The starting design is a 63-residue minibinder directed at a ketosteroid isomerase-related protein from Actinomycetes. All structures and outcomes here are computed predictions, not measurements.

Target sequence: MNREHLSPRELAETFFEALEKRDIALIEPHLTNDVVEIIPFSNTGTTEPFYTFTGKAQVMGYLDTIVTNFSRVVLNNKRYTVADGETSVFVQAEGDLVQAGTGAPYLNTYVFKFEIRNGQIAHIDEYANKIAYSLLAGLPIGLR

Starting binder sequence: SKLEEMEEKFREELEEFLEELEEEYEEFMEEFGDGASDDEIEDFMDKVVYLETRFVMRLFPLF

In silico complex, binder last:
């Protein structure tokens, strides 16, 4: 009878709800204080993670930039796979975003891995096509 | 030019960051002054980390 805990799938759904409603306060209580978010793929081809955000304050600061840099955040065709005895959730989705300020459309393909601890998200891996990101950002492609 | 646009964006984001940081500091000092507990200081530092992370990542968006 753990009705006060969201399921792993419900936690992932809340994460995307916070982004899509552009109200990241919705996810904040569901992150551990020591949560980590990693963006493993880089646009430079390095083997190190592109970025790592350590602790709730850094993760929330990053999530804020998602909703401020994009005036529209929509993730379509979300497919959830709960794994590892219900401590991990993988989500595949297609992003349909709009860049704030320019109105530029931005399409991407995402895979997220959430790791759950004591009913909260403790780790997020965010995978995306960095060619699509680099084209939106006007960054060089594949120069390693 | 692209360089001029990047410099303007940096100045705008820095000004906003410093203004927000000053507001948070003023509120912290008004509420607690020199009497803040370790937990209250940590909460303030978490707000600083949040603002700093947002400032950096507005300049270098990743999503």
């Amino acid at each position: 009878m753990n009705r006060e805990h969201l399921s792993p799938r419900e936690l992932a759904e809340t994460f995307f709800e916070a982004l899509e409603k552009r109200d990241i306060a919705l996810i904040e209580p569901h992150l551990t204080n020591d949560v980590v978010e990693i963006i493993p793929f880089s646009n430079t081809g390095t083997t190190e993670p592109f970025y790592t955000f350590t602790g709730k304050a850094q993760v929330m600061g990053y999530l804020d930039t998602i909703v401020t840099n994009f005036s529209r955040v929509v993730l379509n065709n979300k497919r959830y796979t709960v794994a590892d005895g219900e401590t991990s959730v993988f989500v595949q989705a297609e992003g349909d975003l709009v860049q704030a300020g320019t109105g530029a459309p931005y399409l991407n393909t995402y895979v997220f891995k959430f790791e759950i601890r004591n009913g909260q998200i403790a780790h997020i891996d965010e995978y995306a096509n960095k060619i699509a990101y680099s084209l939106l950002a006007g960054l060089p492609i594949g120069l390693r | 030019s692209k360089l001029e646009e990047m410099e303007e964006k940096f100045r705008e984001e820095l000004e906003e960051f410093l203004e927000e940081l000053e507001e948070e500091y003023e509120e912290f000092m008004e509420e607690f002054g020199d009497g803040a507990s370790d937990d209250e200081i940590e909460d303030f530092m978490d707000k600083v980390v949040y603002l700093e992370t947002r400032f950096v990542m507005r300049l270098f968006p990743l999503f």

The binder meets the target through its second helix and C-terminal loop. On the helix, binder V49, Y50, T53, R54, M57 and R58 lie along the target helix bearing A57 to T65, with Y50, R54 and R58 making polar contacts to target D64. In the loop, binder P61, L62 and F63 form backbone hydrogen bonds to the target, and the last two sit among largely aromatic and aliphatic side chains. Each mutant is compared with the parent sequence, meaning the best design up to that point.

## Mutant 1: M57D

When M57D is introduced into the parent sequence, predicted binding declines sharply, and no reliable pose is obtained. Binder M57, on helix 2, rests against target Y51, F53 and T65. A short, charged aspartate is probably costly to bury beside these aromatic rings. M57 is retained.

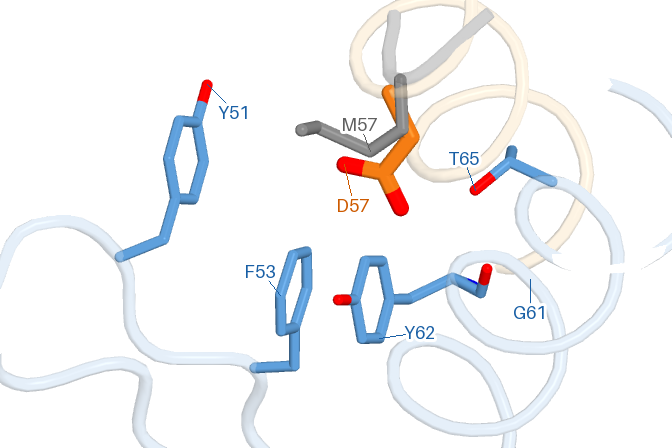
M57D overlaid on the parent pose, with the old side chain gray, the new one orange, and target residues including Y51, F53 and T65 blue. The close-ups each come from a single predicted structure, whose polar contacts are dashed; the text goes by what most predictions agree on, which may be fewer bonds.

## Mutant 2: K2R

The K2R mutant is predicted to bind about as tightly as the parent sequence. On binder helix 1, lysine only grazes target A137, whereas arginine hydrogen-bonds to the backbone of target G138. This peripheral bond appears to add little, and the parent is unchanged.

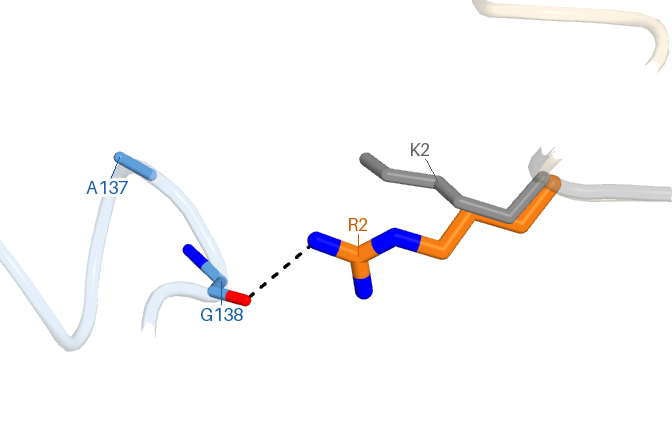
K2R beside target A137 and G138.

## Mutant 3: V49A

The model estimates that V49A leaves binding essentially unchanged. Valine on helix 2 sits against target A57 and Q58, which the smaller alanine scarcely reaches. New contacts from binder T53 to target Y62 and from binder F63 to target L19 may offset the loss. The replacement is not adopted.

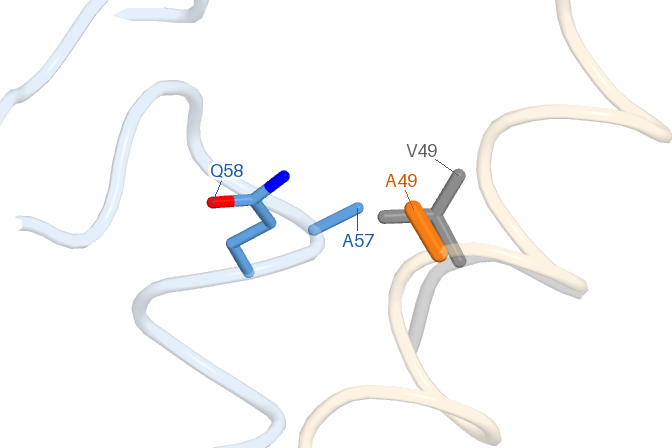
V49A beside target A57 and Q58.

## Mutant 4: K2R, M6F, L62T

When K2R, M6F and L62T are introduced together, predicted binding improves. Neither R2 nor F6, both on binder helix 1, makes a lasting target contact. In the loop, L62 contacts target I39, F50, Y51, F53 and Y62 and forms a backbone hydrogen bond to target K130. Threonine keeps Y51 and Y62 and hydrogen-bonds to K130.

Binder M57 also gains contact with target Y62, and binder F60 gains a backbone hydrogen bond to target Y51. A smaller, polar residue may let the loop settle more favorably, although this mutant alone cannot apportion credit. All three replacements enter the parent sequence.

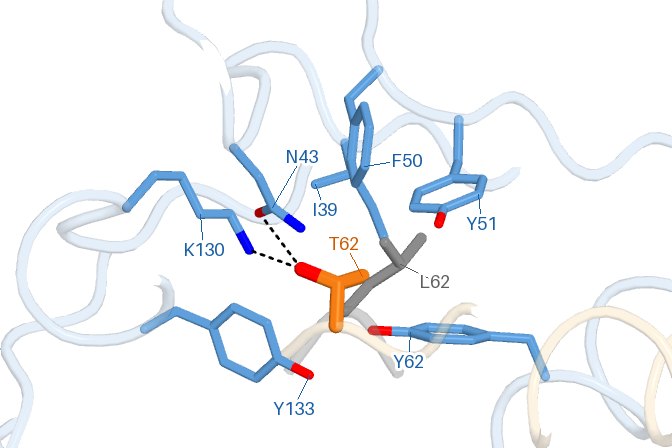
L62T among target I39, F50, Y51, Y62 and K130.

## Mutant 5: R2H, R54K, M57Y

The mutant carrying R2H, R54K and M57Y is expected to bind far less tightly than the parent sequence, and its placement is uncertain. Binder R2 has no stable partner, but R54 forms a salt bridge with target D64, and M57 fits against target Y51, F53, Y62 and T65. Lysine may reproduce the bridge poorly, or tyrosine may crowd the aromatic patch. None is kept.

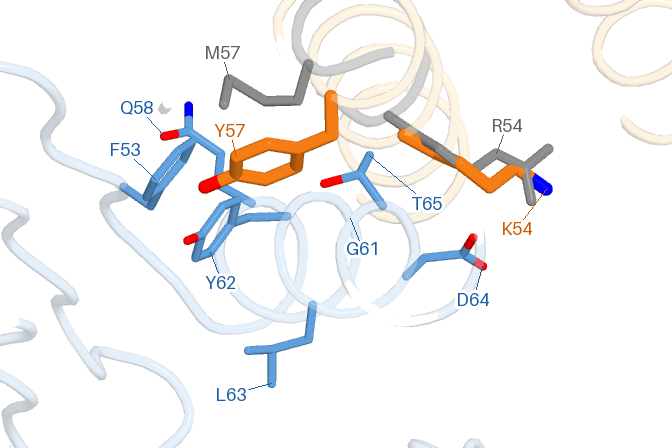
M57Y and R54K overlaid on the parent pose near target F53, Y62, D64 and T65.

## Mutant 6: F60R

By the model's estimate, F60R greatly diminishes binding, leaving no dependable pose. Binder F60, in the loop, engages target Y51 through a backbone hydrogen bond that arginine could also make, so the contacts do not explain the loss. The ring may help shape the loop. F60 stays.

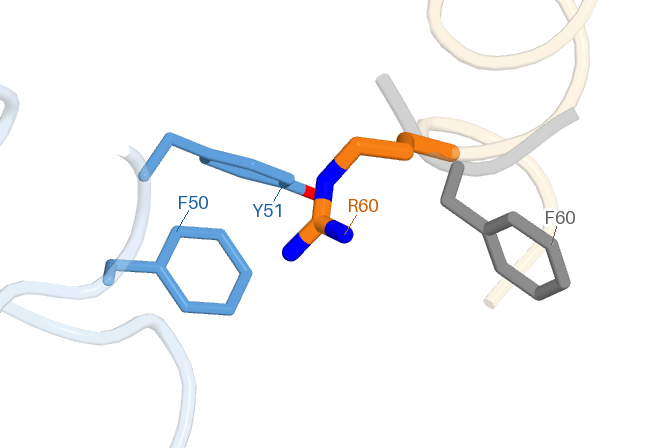
F60R overlaid on the parent pose near target F50 and Y51.

## Mutant 7: R2K, T53V, P61G

With R2K, T53V and P61G introduced, predicted binding falls steeply, and the complex cannot be modelled with confidence. Binder R2 lacks a regular contact, T53 lies against target F53, Q58 and G61, and P61 makes a backbone hydrogen bond to target Y133. Valine removes a hydroxyl and glycine probably loosens the loop; either could matter. The parent stands.

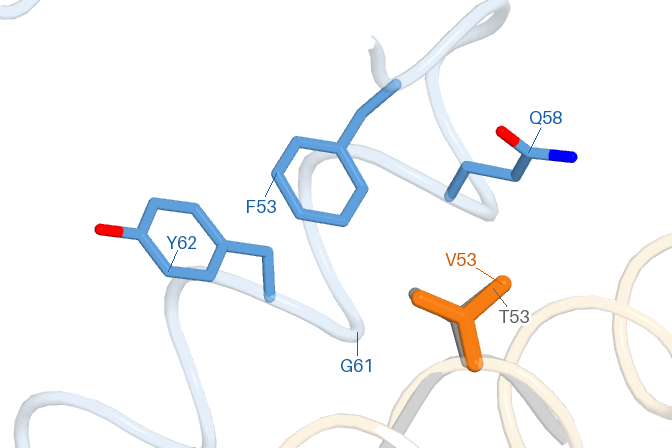
T53V overlaid on the parent pose near target F53, Q58, G61 and Y62.

## Mutant 8: T53N

The T53N mutant is predicted to bind much more weakly than the parent sequence and has no well-defined pose. Binder T53 sits where helix 2 passes target F53, Q58 and G61. The longer, more polar asparagine may fit this close approach poorly. Threonine is retained.

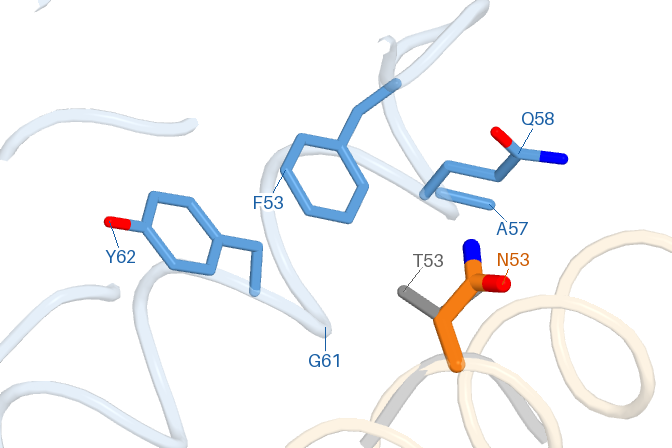
T53N overlaid on the parent pose near target F53, Q58 and G61.

## Mutant 9: R54A, M57L, F63Q

The model estimates that R54A, M57L and F63Q together severely weaken binding, with no trustworthy pose. Alanine cannot form the salt bridge to target D64, and leucine puts a branched chain in place of flexible methionine. Glutamine removes the terminal ring that contacts target I66, F70, L97, Y110, F112 and E126. Any of these could contribute, and all are discarded.

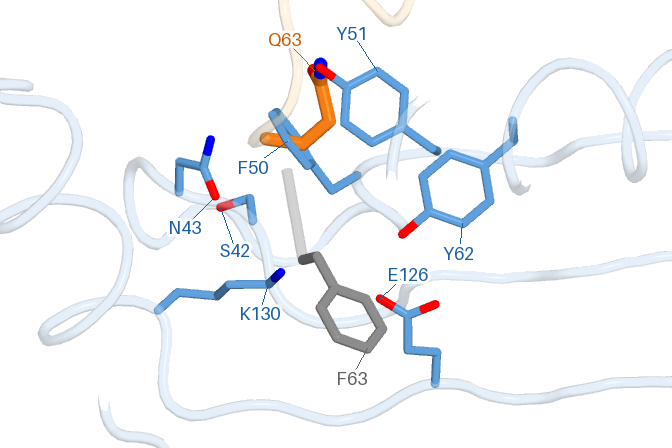
F63Q overlaid on the parent pose, with target F50, Y51, Y62, E126 and K130.

## Mutant 10: P61E

When P61E is introduced, computed binding drops markedly, and the binder cannot be placed reliably. Binder P61 makes a backbone hydrogen bond to target Y133. Its ring probably restrains the loop in a suitable shape, whereas glutamate adds flexibility and charge. Proline is kept.

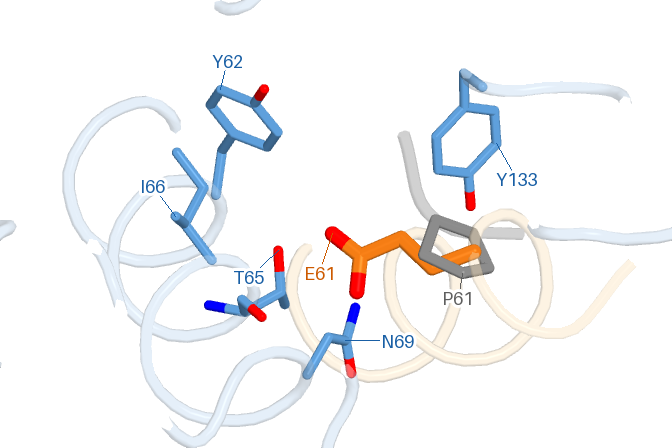
P61E overlaid on the parent pose near target T65, I66, N69 and Y133.

## Mutant 11: T62L

The T62L reversion is predicted to bind less tightly than the parent sequence. Threonine touches target Y51 and Y62 and hydrogen-bonds to K130, while leucine here lies against target I39, F50 and Y51 without that bond. Binder F60 loses its bond to target Y51, and binder F63 loses contact with target F70.

New contacts from binder M57 and P61 to target N69, and from binder R58 to target T65, apparently do not compensate. This isolated change supports a role for threonine in the gain of mutant 4, and T62 stays.

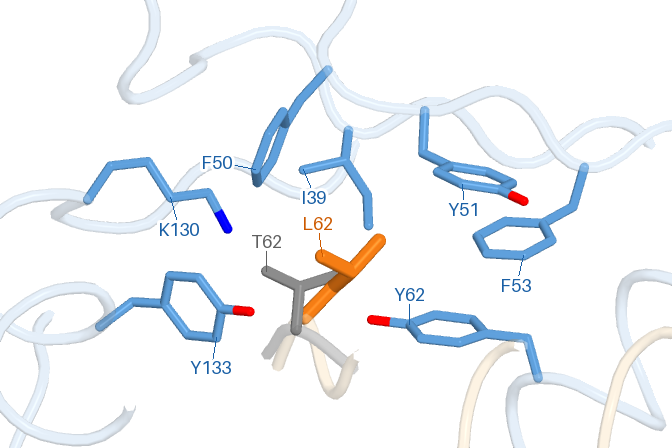
T62L among target I39, F50, Y51, Y62 and K130.

## Mutant 12: Y50K

In the model's estimate, Y50K strongly reduces binding and leaves the pose unresolved. Binder Y50, on helix 2, covers target M60, G61 and D64 and hydrogen-bonds to D64. Lysine could in principle pair with that aspartate, but probably cannot replace the ring's broad packing surface. Y50 is retained.

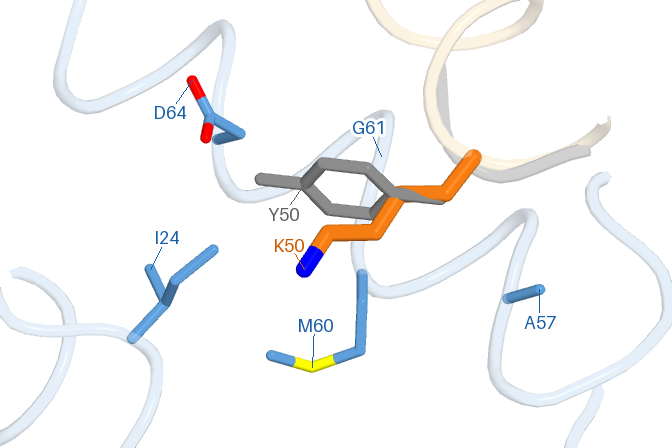
Y50K overlaid on the parent pose near target M60, G61 and D64.

## Mutant 13: E52I, R54K, T62Y

On introducing E52I, R54K and T62Y, predicted binding declines greatly, and no credible pose emerges. Binder E52 has no persistent target contact, whereas R54 pairs with target D64 and T62 bonds to target K130. Tyrosine may be too bulky beside target Y51 and Y62. R54K also appears in mutant 5, but neither case isolates it. The parent is unchanged.

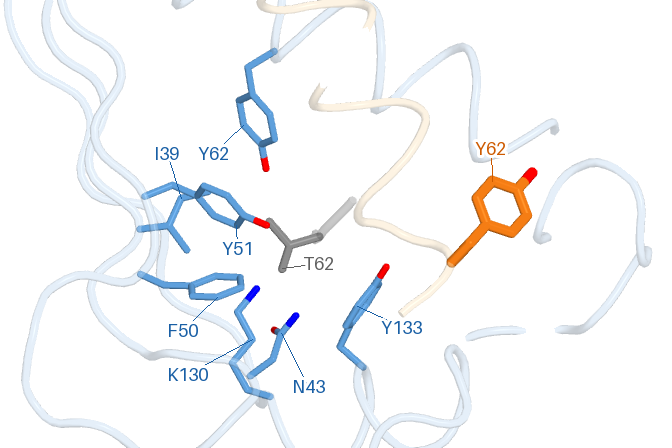
T62Y overlaid on the parent pose near target Y51, Y62 and K130.

## Mutant 14: R2K, A36G, T62L

The mutant combining R2K, A36G and T62L is expected to bind less tightly than the parent sequence. Binder position 2 and loop position 36 make no stable target contact before or after. Leucine recovers its starting contacts, including the backbone bond to target K130, and binder R58 gains target T65. However, binder F60 again loses its bond to target Y51, a plausible common cause for both leucine reversions. None is carried forward.

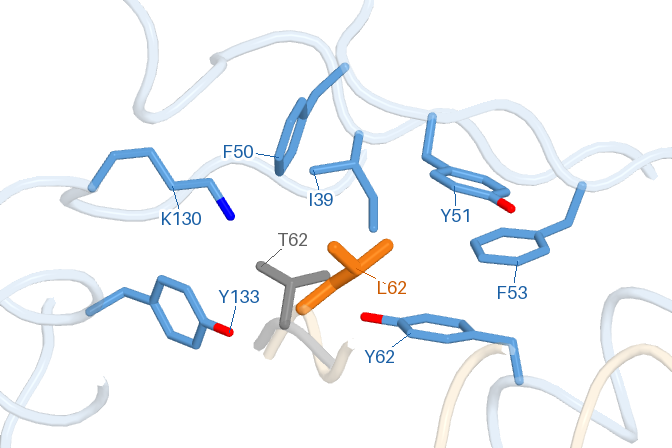
T62L among target I39, F50, Y51, F53, Y62 and K130.

## Mutant 15: E52A

The model estimates that E52A boosts binding. Neither glutamate nor alanine at this helix 2 position consistently touches the target, so contacts do not explain the gain. Alanine's strong helix preference may help. E52A joins the parent sequence.

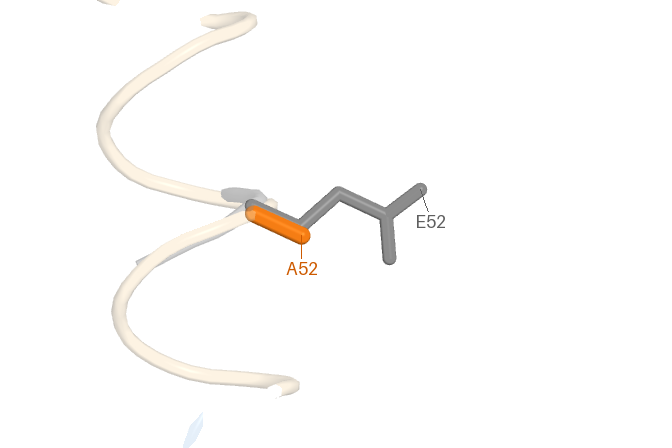
E52A, with no target residue near enough to be drawn.

## Mutant 16: R2N, D46N, F63H

When R2N, D46N and F63H are introduced, predicted binding declines sharply, without a reliable pose. Binder R2 has no lasting contact, and D46 on helix 2 only brushes target A57. Binder F63 occupies the largely hydrophobic pocket around target F70, L97 and F112, making the smaller, more polar histidine the likeliest cause, though it is not tested alone. The parent is retained.

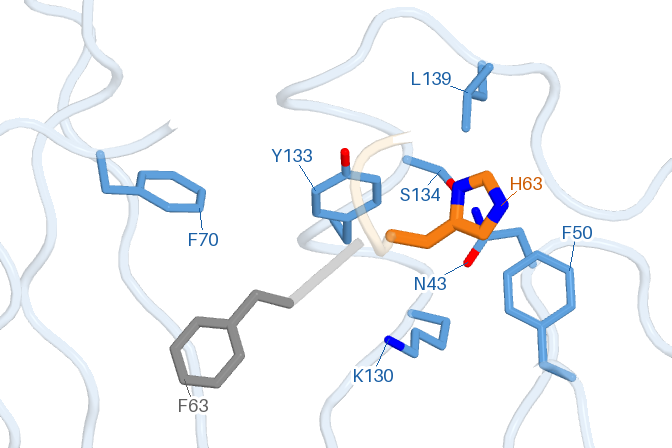
F63H overlaid on the parent pose, with target F50, F70, K130 and Y133.

## Final design and target preferences

The best design is mutant 15, which carries K2R, M6F, E52A and L62T and is predicted to bind far better than the starting design, with a confidently modelled interface.

Final binder sequence: SRLEEFEEKFREELEEFLEELEEEYEEFMEEFGDGASDDEIEDFMDKVVYLATRFVMRLFPTF

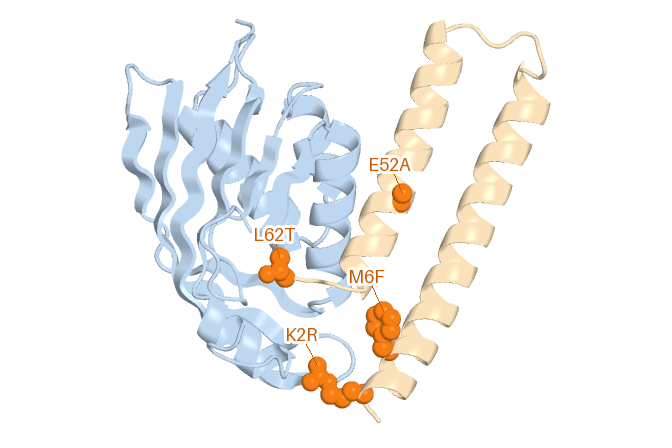
The final complex, with the target pale blue, the binder pale orange, and side chains that differ from the start as orange spheres.

Along binder helix 2, the predictions favor an aromatic Y50 and a positively charged R54 engaging target D64, a compact T53 beside target G61, and a flexible, nonpolar M57 against target Y51, F53 and Y62. Alanine is tolerated at binder position 49 and preferred to glutamate at 52.

In the binder's loop, they favor F60 and a rigid P61, with backbone bonds to target Y51 and Y133, followed by a small, polar T62 near target K130 and a hydrophobic F63 in the pocket. Support for R54 and F63 rests on their contacts and on combined replacements only. The predictions disfavor the charged residues tried at binder positions 50, 57, 60 and 61, asparagine at 53, and leucine at 62, despite its wider packing.